Student: The target is a thioredoxin-like protein from Glomeromycetes: MSFRINMVQPILTLIYNPACNKSNKALSILHKTLEQQPGIFNLDILDYQKTPLTRDQLRNIVQYLNIENDLNKILRNEDGTVKEGNETTKIEQPKSIQELTNIVKEQPIRLQRPILVDWDKGKAIIARPAEKVDEFLKELGYTKE

The starting design is a 63-residue minibinder: SLEERIERIMDRVLFRLHMSFLRWLAANGYKFRERAYKVYNRIRERIYEFFDSLLERARRASQ

The predicted pose of the binder on its target:
């Protein structure tokens, strides 16, 4: 009987906007971590405006964030307010993953960002402030603190 | 229900495809992301078309 070791590197995705300061700070923290500990995970850097999030990606992210009951928590409210005359109307909240997917594709500035996802462990955070990245990596066992 | 079983199978298939895609990107140093993502999305669309057809038939059978 031969001995076999399965070496599967975890994959983390940073969902980011390169024009967003907090997104770039989160990326910087992740790069610094990988410089200090090369190979502890693979980092996927996703500019979601160039490569739109899919419905199945968003469903998993929402589940990992534990916000299935309030999909609006992944969106920025200030970009969703509609003013008609003197009345400010609260934008309709997405009631399904498909509606959320359409909103993010059509109005990408509405997405809360950055988002860091660990697909292997099924965990995610909205990294605001960006320093939450350090806490996340420590909690998942990637870094010693 | 039959619909719930179909959705769970679809979700497993989509997740496995997504992880295979991400591992492929990592193995190739993320150099071909946009082109590779187009191929990945075409495969995803075929999967959705297949399962959406099954879900529609399941809904009609439950009426």
């Amino acid at each position: 009987m031969s001995f076999r070791i399965n070496m599967v590197q975890p994959i983390l995705t940073l969902i980011y906007n390169p024009a967003c300061n907090k997104s770039n700070k989160a990326l910087s923290i992740l790069h610094k971590t990988l410089e200090q500990q090369p190979g502890i995970f693979n980092l996927d850097i996703l500019d979601y405006q160039k490569t739109p999030l899919t419905r199945d990606q968003l469903r998993n992210i929402v589940q990992y964030l534990n916000i299935e009951n309030d999909l609006n928590k992944i969106l920025r409210n200030e970009d969703g307010t509609v003013k008609e005359g003197n009345e400010t109307t609260k934008i309709e909240q997405p009631k399904s993953i498909q509606e959320l997917t359409n909103i993010v594709k059509e109005q990408p500035i509405r997405l809360q960002r950055p988002i860091l996802v660990d697909w292997d462990k099924g965990k995610a955070i909205i990294a605001r402030p960006a320093e939450k990245v350090d806490e996340f990596l420590k909690e998942l066992g990637y870094t010693k603190e | 229900s039959l619909e719930e079983r179909i959705e769970r199978i679809m979700d497993r298939v989509l997740f496995r495809l997504h992880m295979s895609f991400l591992r492929w990107l990592a193995a190739n140093g993320y150099k071909f992301r946009e082109r590779a993502y187009k191929v990945y999305n075409r495969i995803r669309e075929r999967i959705y078309e297949f399962f959406d057809s099954l879900l529609e038939r399941a809904r009609r059978a439950s009426q």

How does it sit?

Tutor: Every structure and binding outcome here comes from computation, not experiment. Two helices lie against the target. On the first, His18, Met19 and Leu22 gather around target Trp119, while Asp11 and Arg23 pair with target Arg59 and Asp120. Tyr30, in the connecting loop, and Arg33 meet the target strand around Asp44. Along the second helix, Arg44 and Tyr48 reach target Asp56.

Student: Binder Leu22 rests against target Ile11 and Trp119. Does Leu22Ala make the binder stickier?

Tutor: No, it is predicted to be less sticky. Alanine touches target Ile11 and Asp44 but loses Trp119, and the binder shifts. A methyl group is probably too small for this hydrophobic patch.

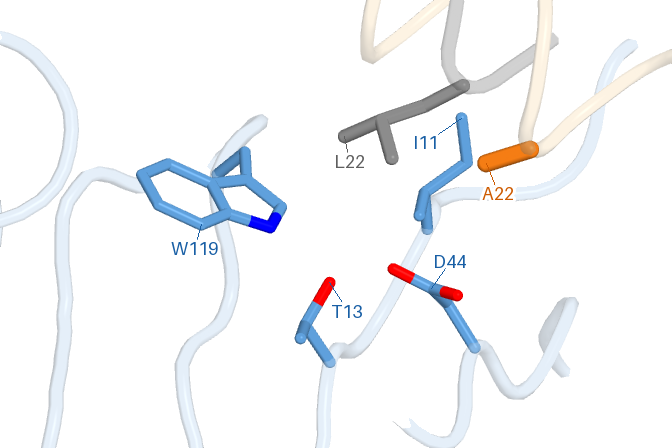
Leu22Ala, with the old side chain gray, the new one orange, and target Ile11, Asp44 and Trp119 blue. Here and below, any dashes link polar atoms that lie close in one sampled model; the text follows the consensus of the predictions, so the two can differ.

Student: Binder Asp52 has no lasting target contact. Is Asp52Glu an upgrade or a downgrade?

Tutor: A predicted downgrade. Glutamate finds no partner either. Binder Tyr48 loses contacts with target Arg55 and Asp56, though why is unclear.

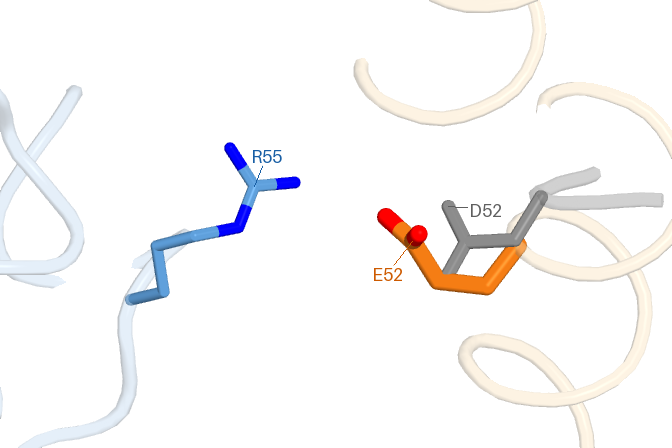
Asp52Glu near target Arg55.

Student: Binder Ala26 touches target Asn42. How does Ala26Val compare with the best design so far?

Tutor: It probably matches it. Valine also reaches target Ile11, without predicted benefit, so alanine stays.

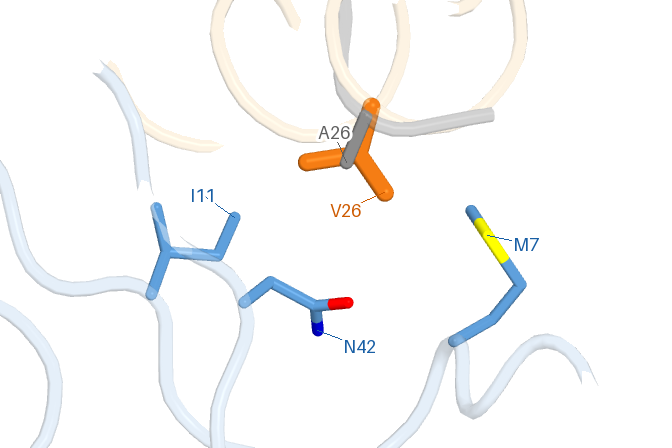
Ala26Val with target Met7, Ile11 and Asn42.

Student: Binder Arg33 forms a salt bridge with target Asp44 and hydrogen-bonds to the target's Ile45 backbone. Is Arg33Pro stickier?

Tutor: No, far less sticky in the prediction. Proline makes neither interaction and may also disturb the helix.

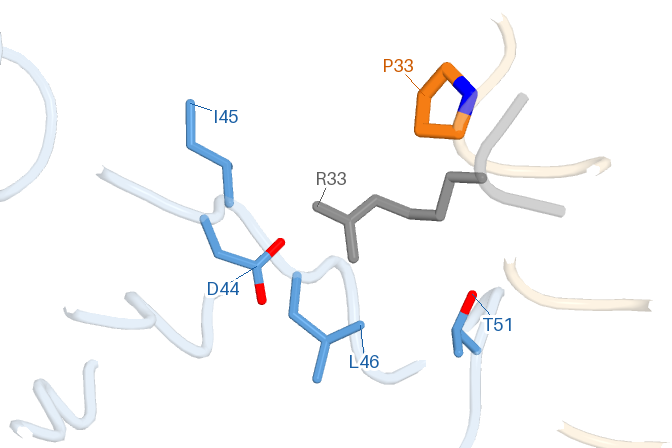
Arg33Pro with target Asp44 and Ile45.

Student: Binder Ser53 makes no stable contact. Upgrade or downgrade for Ser53Gly?

Tutor: A computed upgrade, and it is carried forward. Glycine does not engage the target either, so contacts don't explain the gain.

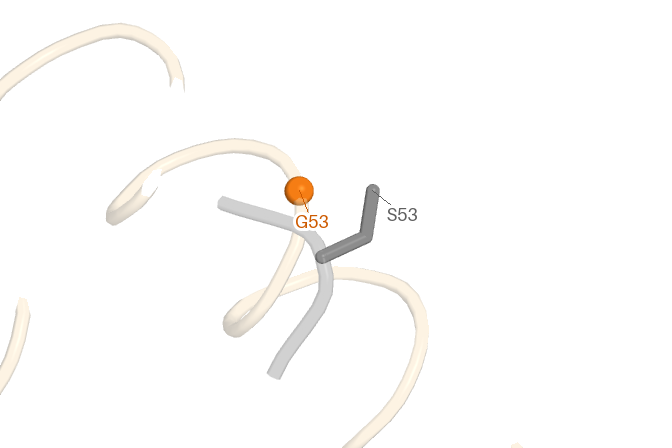
Ser53Gly, with no target residue close enough to draw.

Student: Binder His18 touches target Gln57 and Trp119, Tyr30 meets target Leu43 and Asp44, and Tyr37 meets target Thr51 and Gln57. Evaluate His18Met/Tyr30Phe/Tyr37His.

Tutor: It probably underperforms the best design so far by a wide margin. No reliable placement emerges. All three original residues made hydrogen bonds, whose loss may matter, but this step cannot separate them.

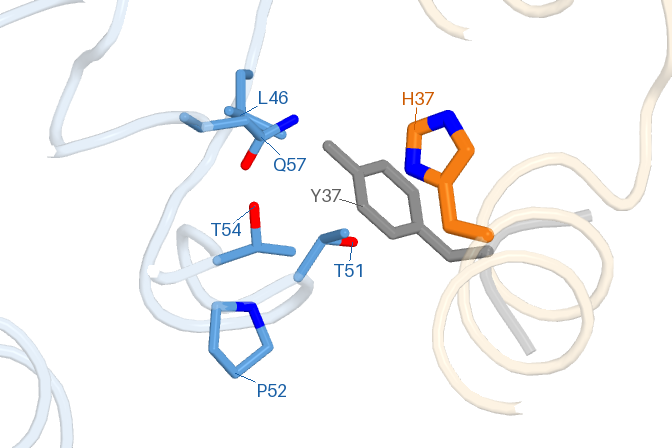
Tyr37His, overlaid on the earlier pose, with target Thr51 and Gln57.

Student: Binder Arg23 touches target Ile11 and pairs with target Asp120. Does changing it along with those same His18 and Tyr30 contacts, in His18Ile/Arg23Met/Tyr30Ala, add stickiness?

Tutor: No, predicted stickiness falls sharply, and the binder's position becomes uncertain. Removing so many polar groups is a plausible cause, with no single substitution identifiable as the culprit.

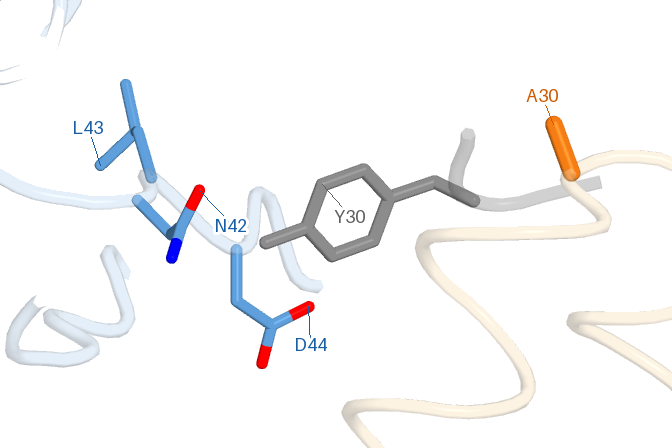
Tyr30Ala, overlaid on the earlier pose, with target Asn42, Leu43 and Asp44.

Student: Binder Tyr48 hydrogen-bonds to target Asp56. Is Tyr48Phe an upgrade or a downgrade?

Tutor: A modelled downgrade. Phenylalanine lies against target Arg55, which apparently does not repay the lost hydroxyl bond in this design.

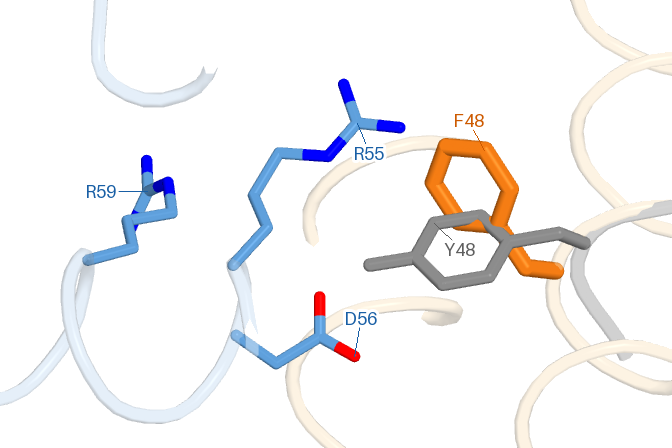
Tyr48Phe with target Arg55, Asp56 and Arg59.

Student: Binder His18 hydrogen-bonds to target Gln57 and leans on target Trp119. How does His18Lys compare?

Tutor: It probably falls far short, with no dependable pose. A flexible, charged chain may be a poor substitute for a compact ring that both packs and hydrogen-bonds.

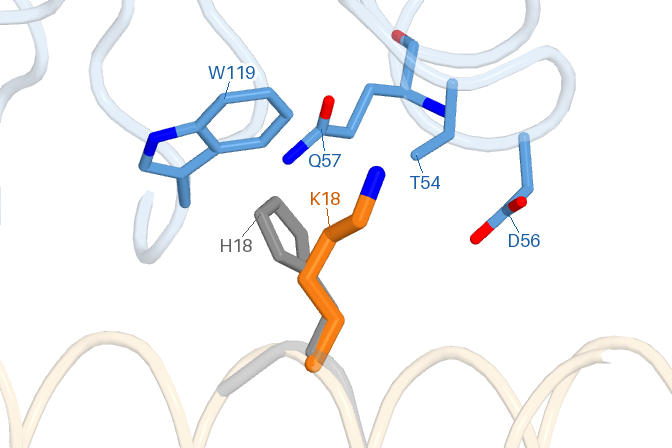
His18Lys, overlaid on the earlier pose, with target Gln57 and Trp119.

Student: Binder Tyr30 lies on target Leu43 and Asp44, bonding to the former's backbone. Is Tyr30Arg stickier?

Tutor: No, it is expected to be far less sticky. Arginine finds no lasting contact, the binder shifts, and binder Arg44 loses its salt bridge to target Asp56. The ring probably helps seat the loop.

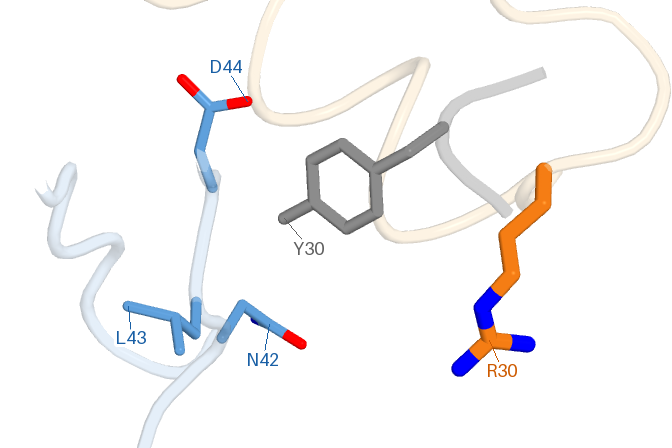
Tyr30Arg with target Asn42, Leu43 and Asp44.

Student: Back at binder His18, beside target Gln57 and Trp119, is His18Arg an upgrade or a downgrade?

Tutor: A large predicted downgrade, without a trustworthy placement. As with lysine, a long, positive side chain seems unsuited to this site.

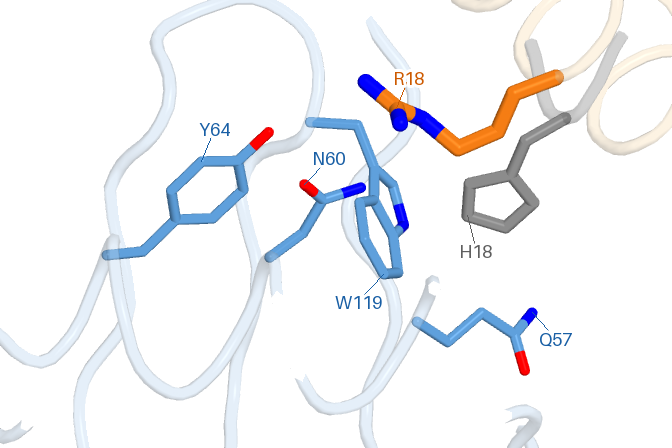
His18Arg with target Gln57, Tyr64 and Trp119.

Student: Binder Arg44 touches target Thr54 and forms a salt bridge with target Asp56. Evaluate Arg44Ser.

Tutor: It probably outperforms the best design so far, and is kept. Serine only grazes target Asp56, but binder Arg33 gains target Thr51, and binder Tyr37 gains target Thr54. Binder Tyr30 moves its hydrogen bond from target Leu43 to Asn42. A smaller side chain may let the helix settle differently, outweighing the lost bridge.

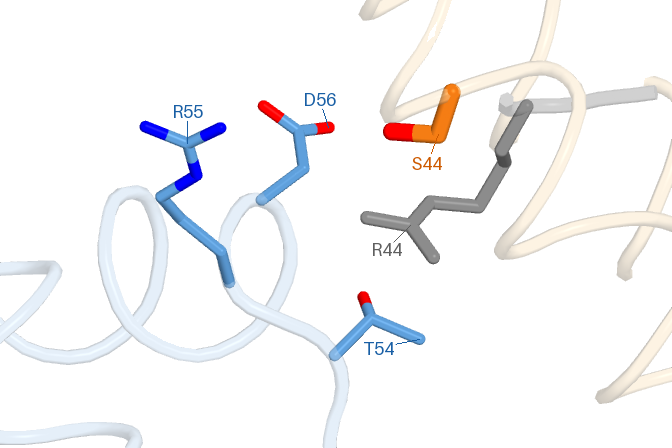
Arg44Ser with target Thr54, Arg55 and Asp56.

Student: Binder Tyr30 now bonds to target Asn42 and touches target Asp44. Does Tyr30Arg make this version stickier?

Tutor: No, again less sticky by prediction. Arginine remains unengaged, and binder Arg33 loses packing against target Leu46 and Thr51. Tyrosine seems useful in either arrangement.

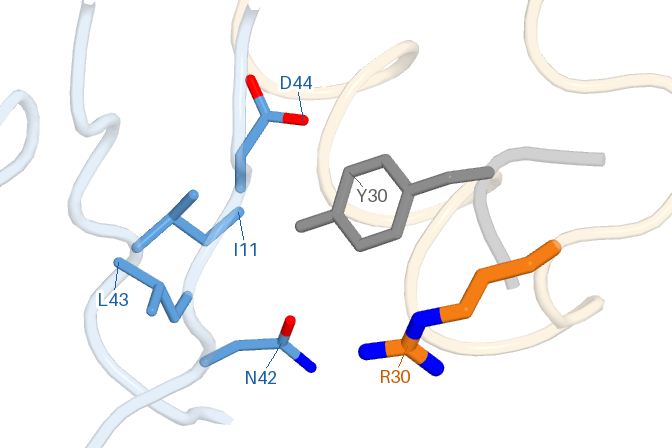
Tyr30Arg with target Ile11, Asn42 and Asp44.

Student: Binder Arg33 pairs with target Asp44 and touches neighbouring residues, Tyr40 rests on target Thr54, and Glu45 pairs with target Arg55. Upgrade or downgrade for Arg33Glu/Tyr40Arg/Glu45Phe?

Tutor: A steep computed downgrade, leaving the pose unresolved. Placing an acid by target Asp44 and removing the one by target Arg55 could both hurt, though individual effects are unknown.

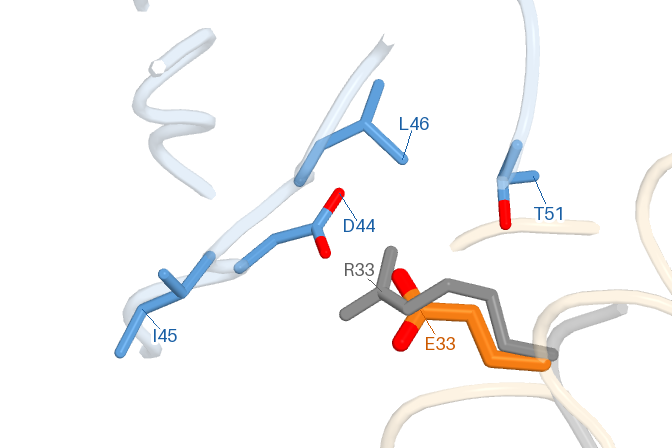
Arg33Glu, overlaid on the earlier pose, with target Asp44 and Ile45.

Student: Binder Met10 has no regular partner, Asn41 touches target Thr54, and Tyr48 lies against target Arg55, Asp56 and Arg59, hydrogen-bonding to the latter two. Evaluate Met10Glu/Asn41Asp/Tyr48Phe.

Tutor: It probably outperforms the best design so far, and all three are kept. Glu10 makes no lasting contact, Asp41 adds a salt bridge to target Lys105, and Phe48 retains the packing without the hydrogen bonds. Binder Tyr40 now bonds to target Asp56, perhaps offsetting a loss that seemed costly earlier. No substitution can be credited alone.

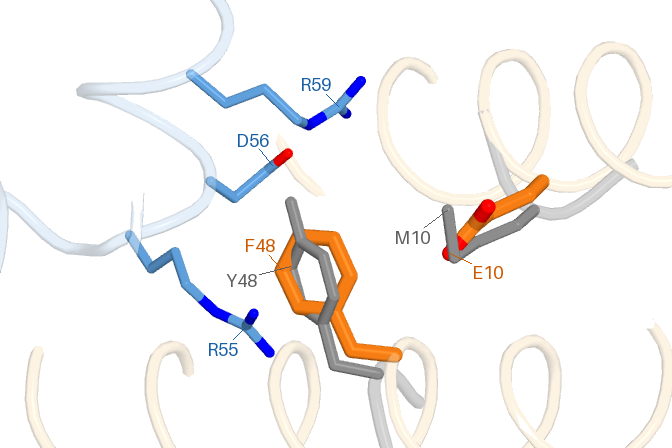
Tyr48Phe and Met10Glu with target Arg55, Asp56 and Arg59.

Student: Binder Leu22 still sits on target Ile11 and Trp119. Is Leu22Val stickier?

Tutor: No, about equally sticky in the model, so leucine stays. Unlike alanine, valine keeps both contacts, suggesting it has enough bulk.

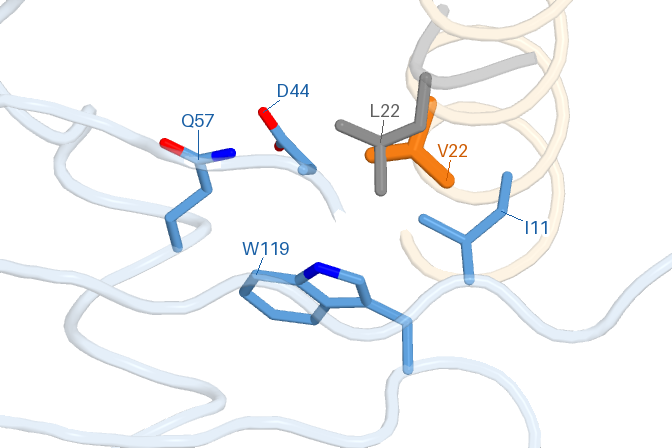
Leu22Val with target Ile11 and Trp119.

Student: Binder Asp11 forms a salt bridge with target Arg59. Is Asp11Trp an upgrade or a downgrade?

Tutor: Neither; a predicted sideways move, and aspartate stays. Tryptophan spreads over target Arg59, Asn60 and Gln63, while binder Glu10 takes over the bridge, possibly evening the trade.

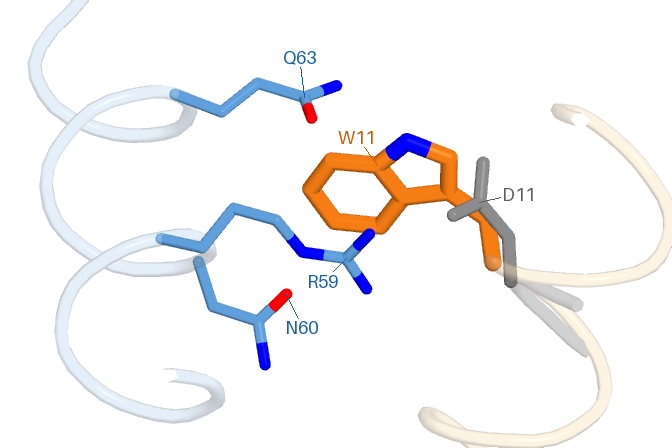
Asp11Trp with target Arg59, Asn60 and Gln63.

Student: Binder Asp41 meets target Thr54 and Lys105, Ser44 grazes target Asp56, and Phe48 covers target Arg55, Asp56 and Arg59. How does Asp41Asn/Ser44Arg/Phe48Tyr compare?

Tutor: It probably underperforms by a long way. Asn41 loses both contacts, Arg44 touches target Thr54 without regaining its salt bridge, and Tyr48 trades packing for a hydrogen bond to target Asp56. Binder Glu10 remains, so it apparently cannot sustain the gains without this group.

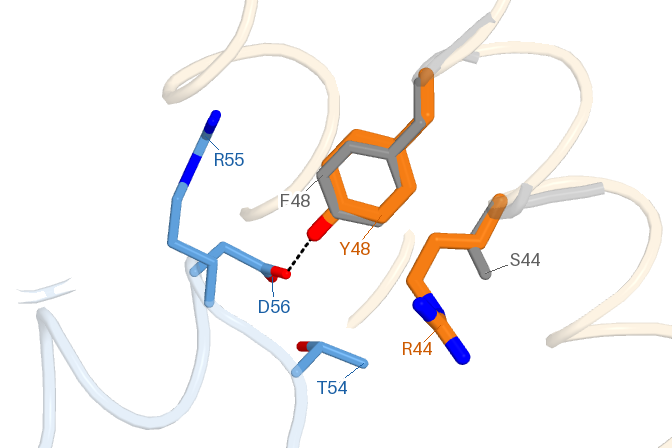
Phe48Tyr and Ser44Arg, with the old binder overlaid on the new pose, beside target Thr54, Arg55 and Asp56.

Student: With binder Phe48 against target Arg55, Asp56 and Arg59, does Phe48Leu make it stickier?

Tutor: No, predicted stickiness is about equal, and phenylalanine stays. Leucine covers the same residues, so an aromatic ring seems unnecessary here.

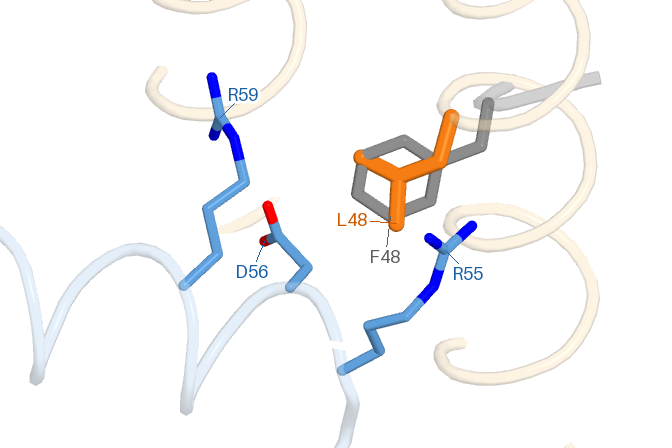
Phe48Leu with target Arg55, Asp56 and Arg59.

Student: Which design is best overall?

Tutor: The one carrying Met10Glu/Asn41Asp/Arg44Ser/Tyr48Phe/Ser53Gly: SLEERIERIEDRVLFRLHMSFLRWLAANGYKFRERAYKVYDRISERIFEFFDGLLERARRASQ

It is predicted to bind far better than the start, with a confidently modelled interface.

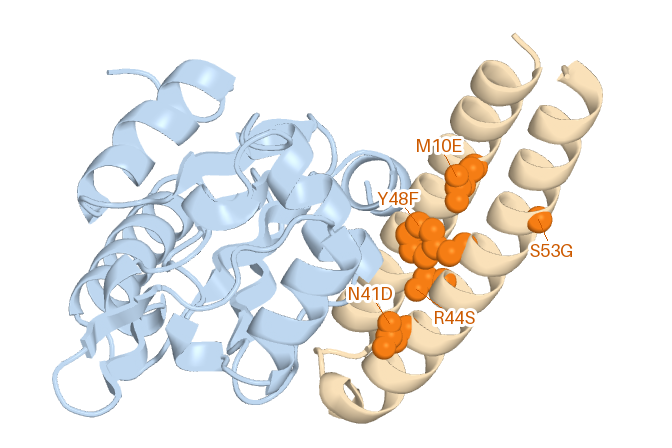
The final complex, with the target pale blue, the binder pale orange and the changed side chains as orange spheres.

Student: What does this target want from a binder?

Tutor: The predictions favor histidine at binder position 18, against target Gln57 and Trp119, and a hydrophobic residue such as leucine or valine at 22, over target Ile11 and Trp119. They favor Tyr30 and Arg33 along the target strand bearing Asp44. Binder Arg23 and Glu45 supply complementary charges, though neither is tested alone.

Along the second helix, they favor a small serine at 44 and, in combination, aspartate at 41 facing target Lys105 with phenylalanine or leucine at 48. That last preference depends on context, since Tyr48Phe alone fares worse in an earlier design. Positions 11 and 26 tolerate the larger residues tried, while Gly53 and Asp52 are preferred for reasons the contacts leave unclear.

The predictions argue against long, positive side chains at 18, alanine at 22, arginine at 30, proline at 33 and, less certainly, an acid facing target Asp44.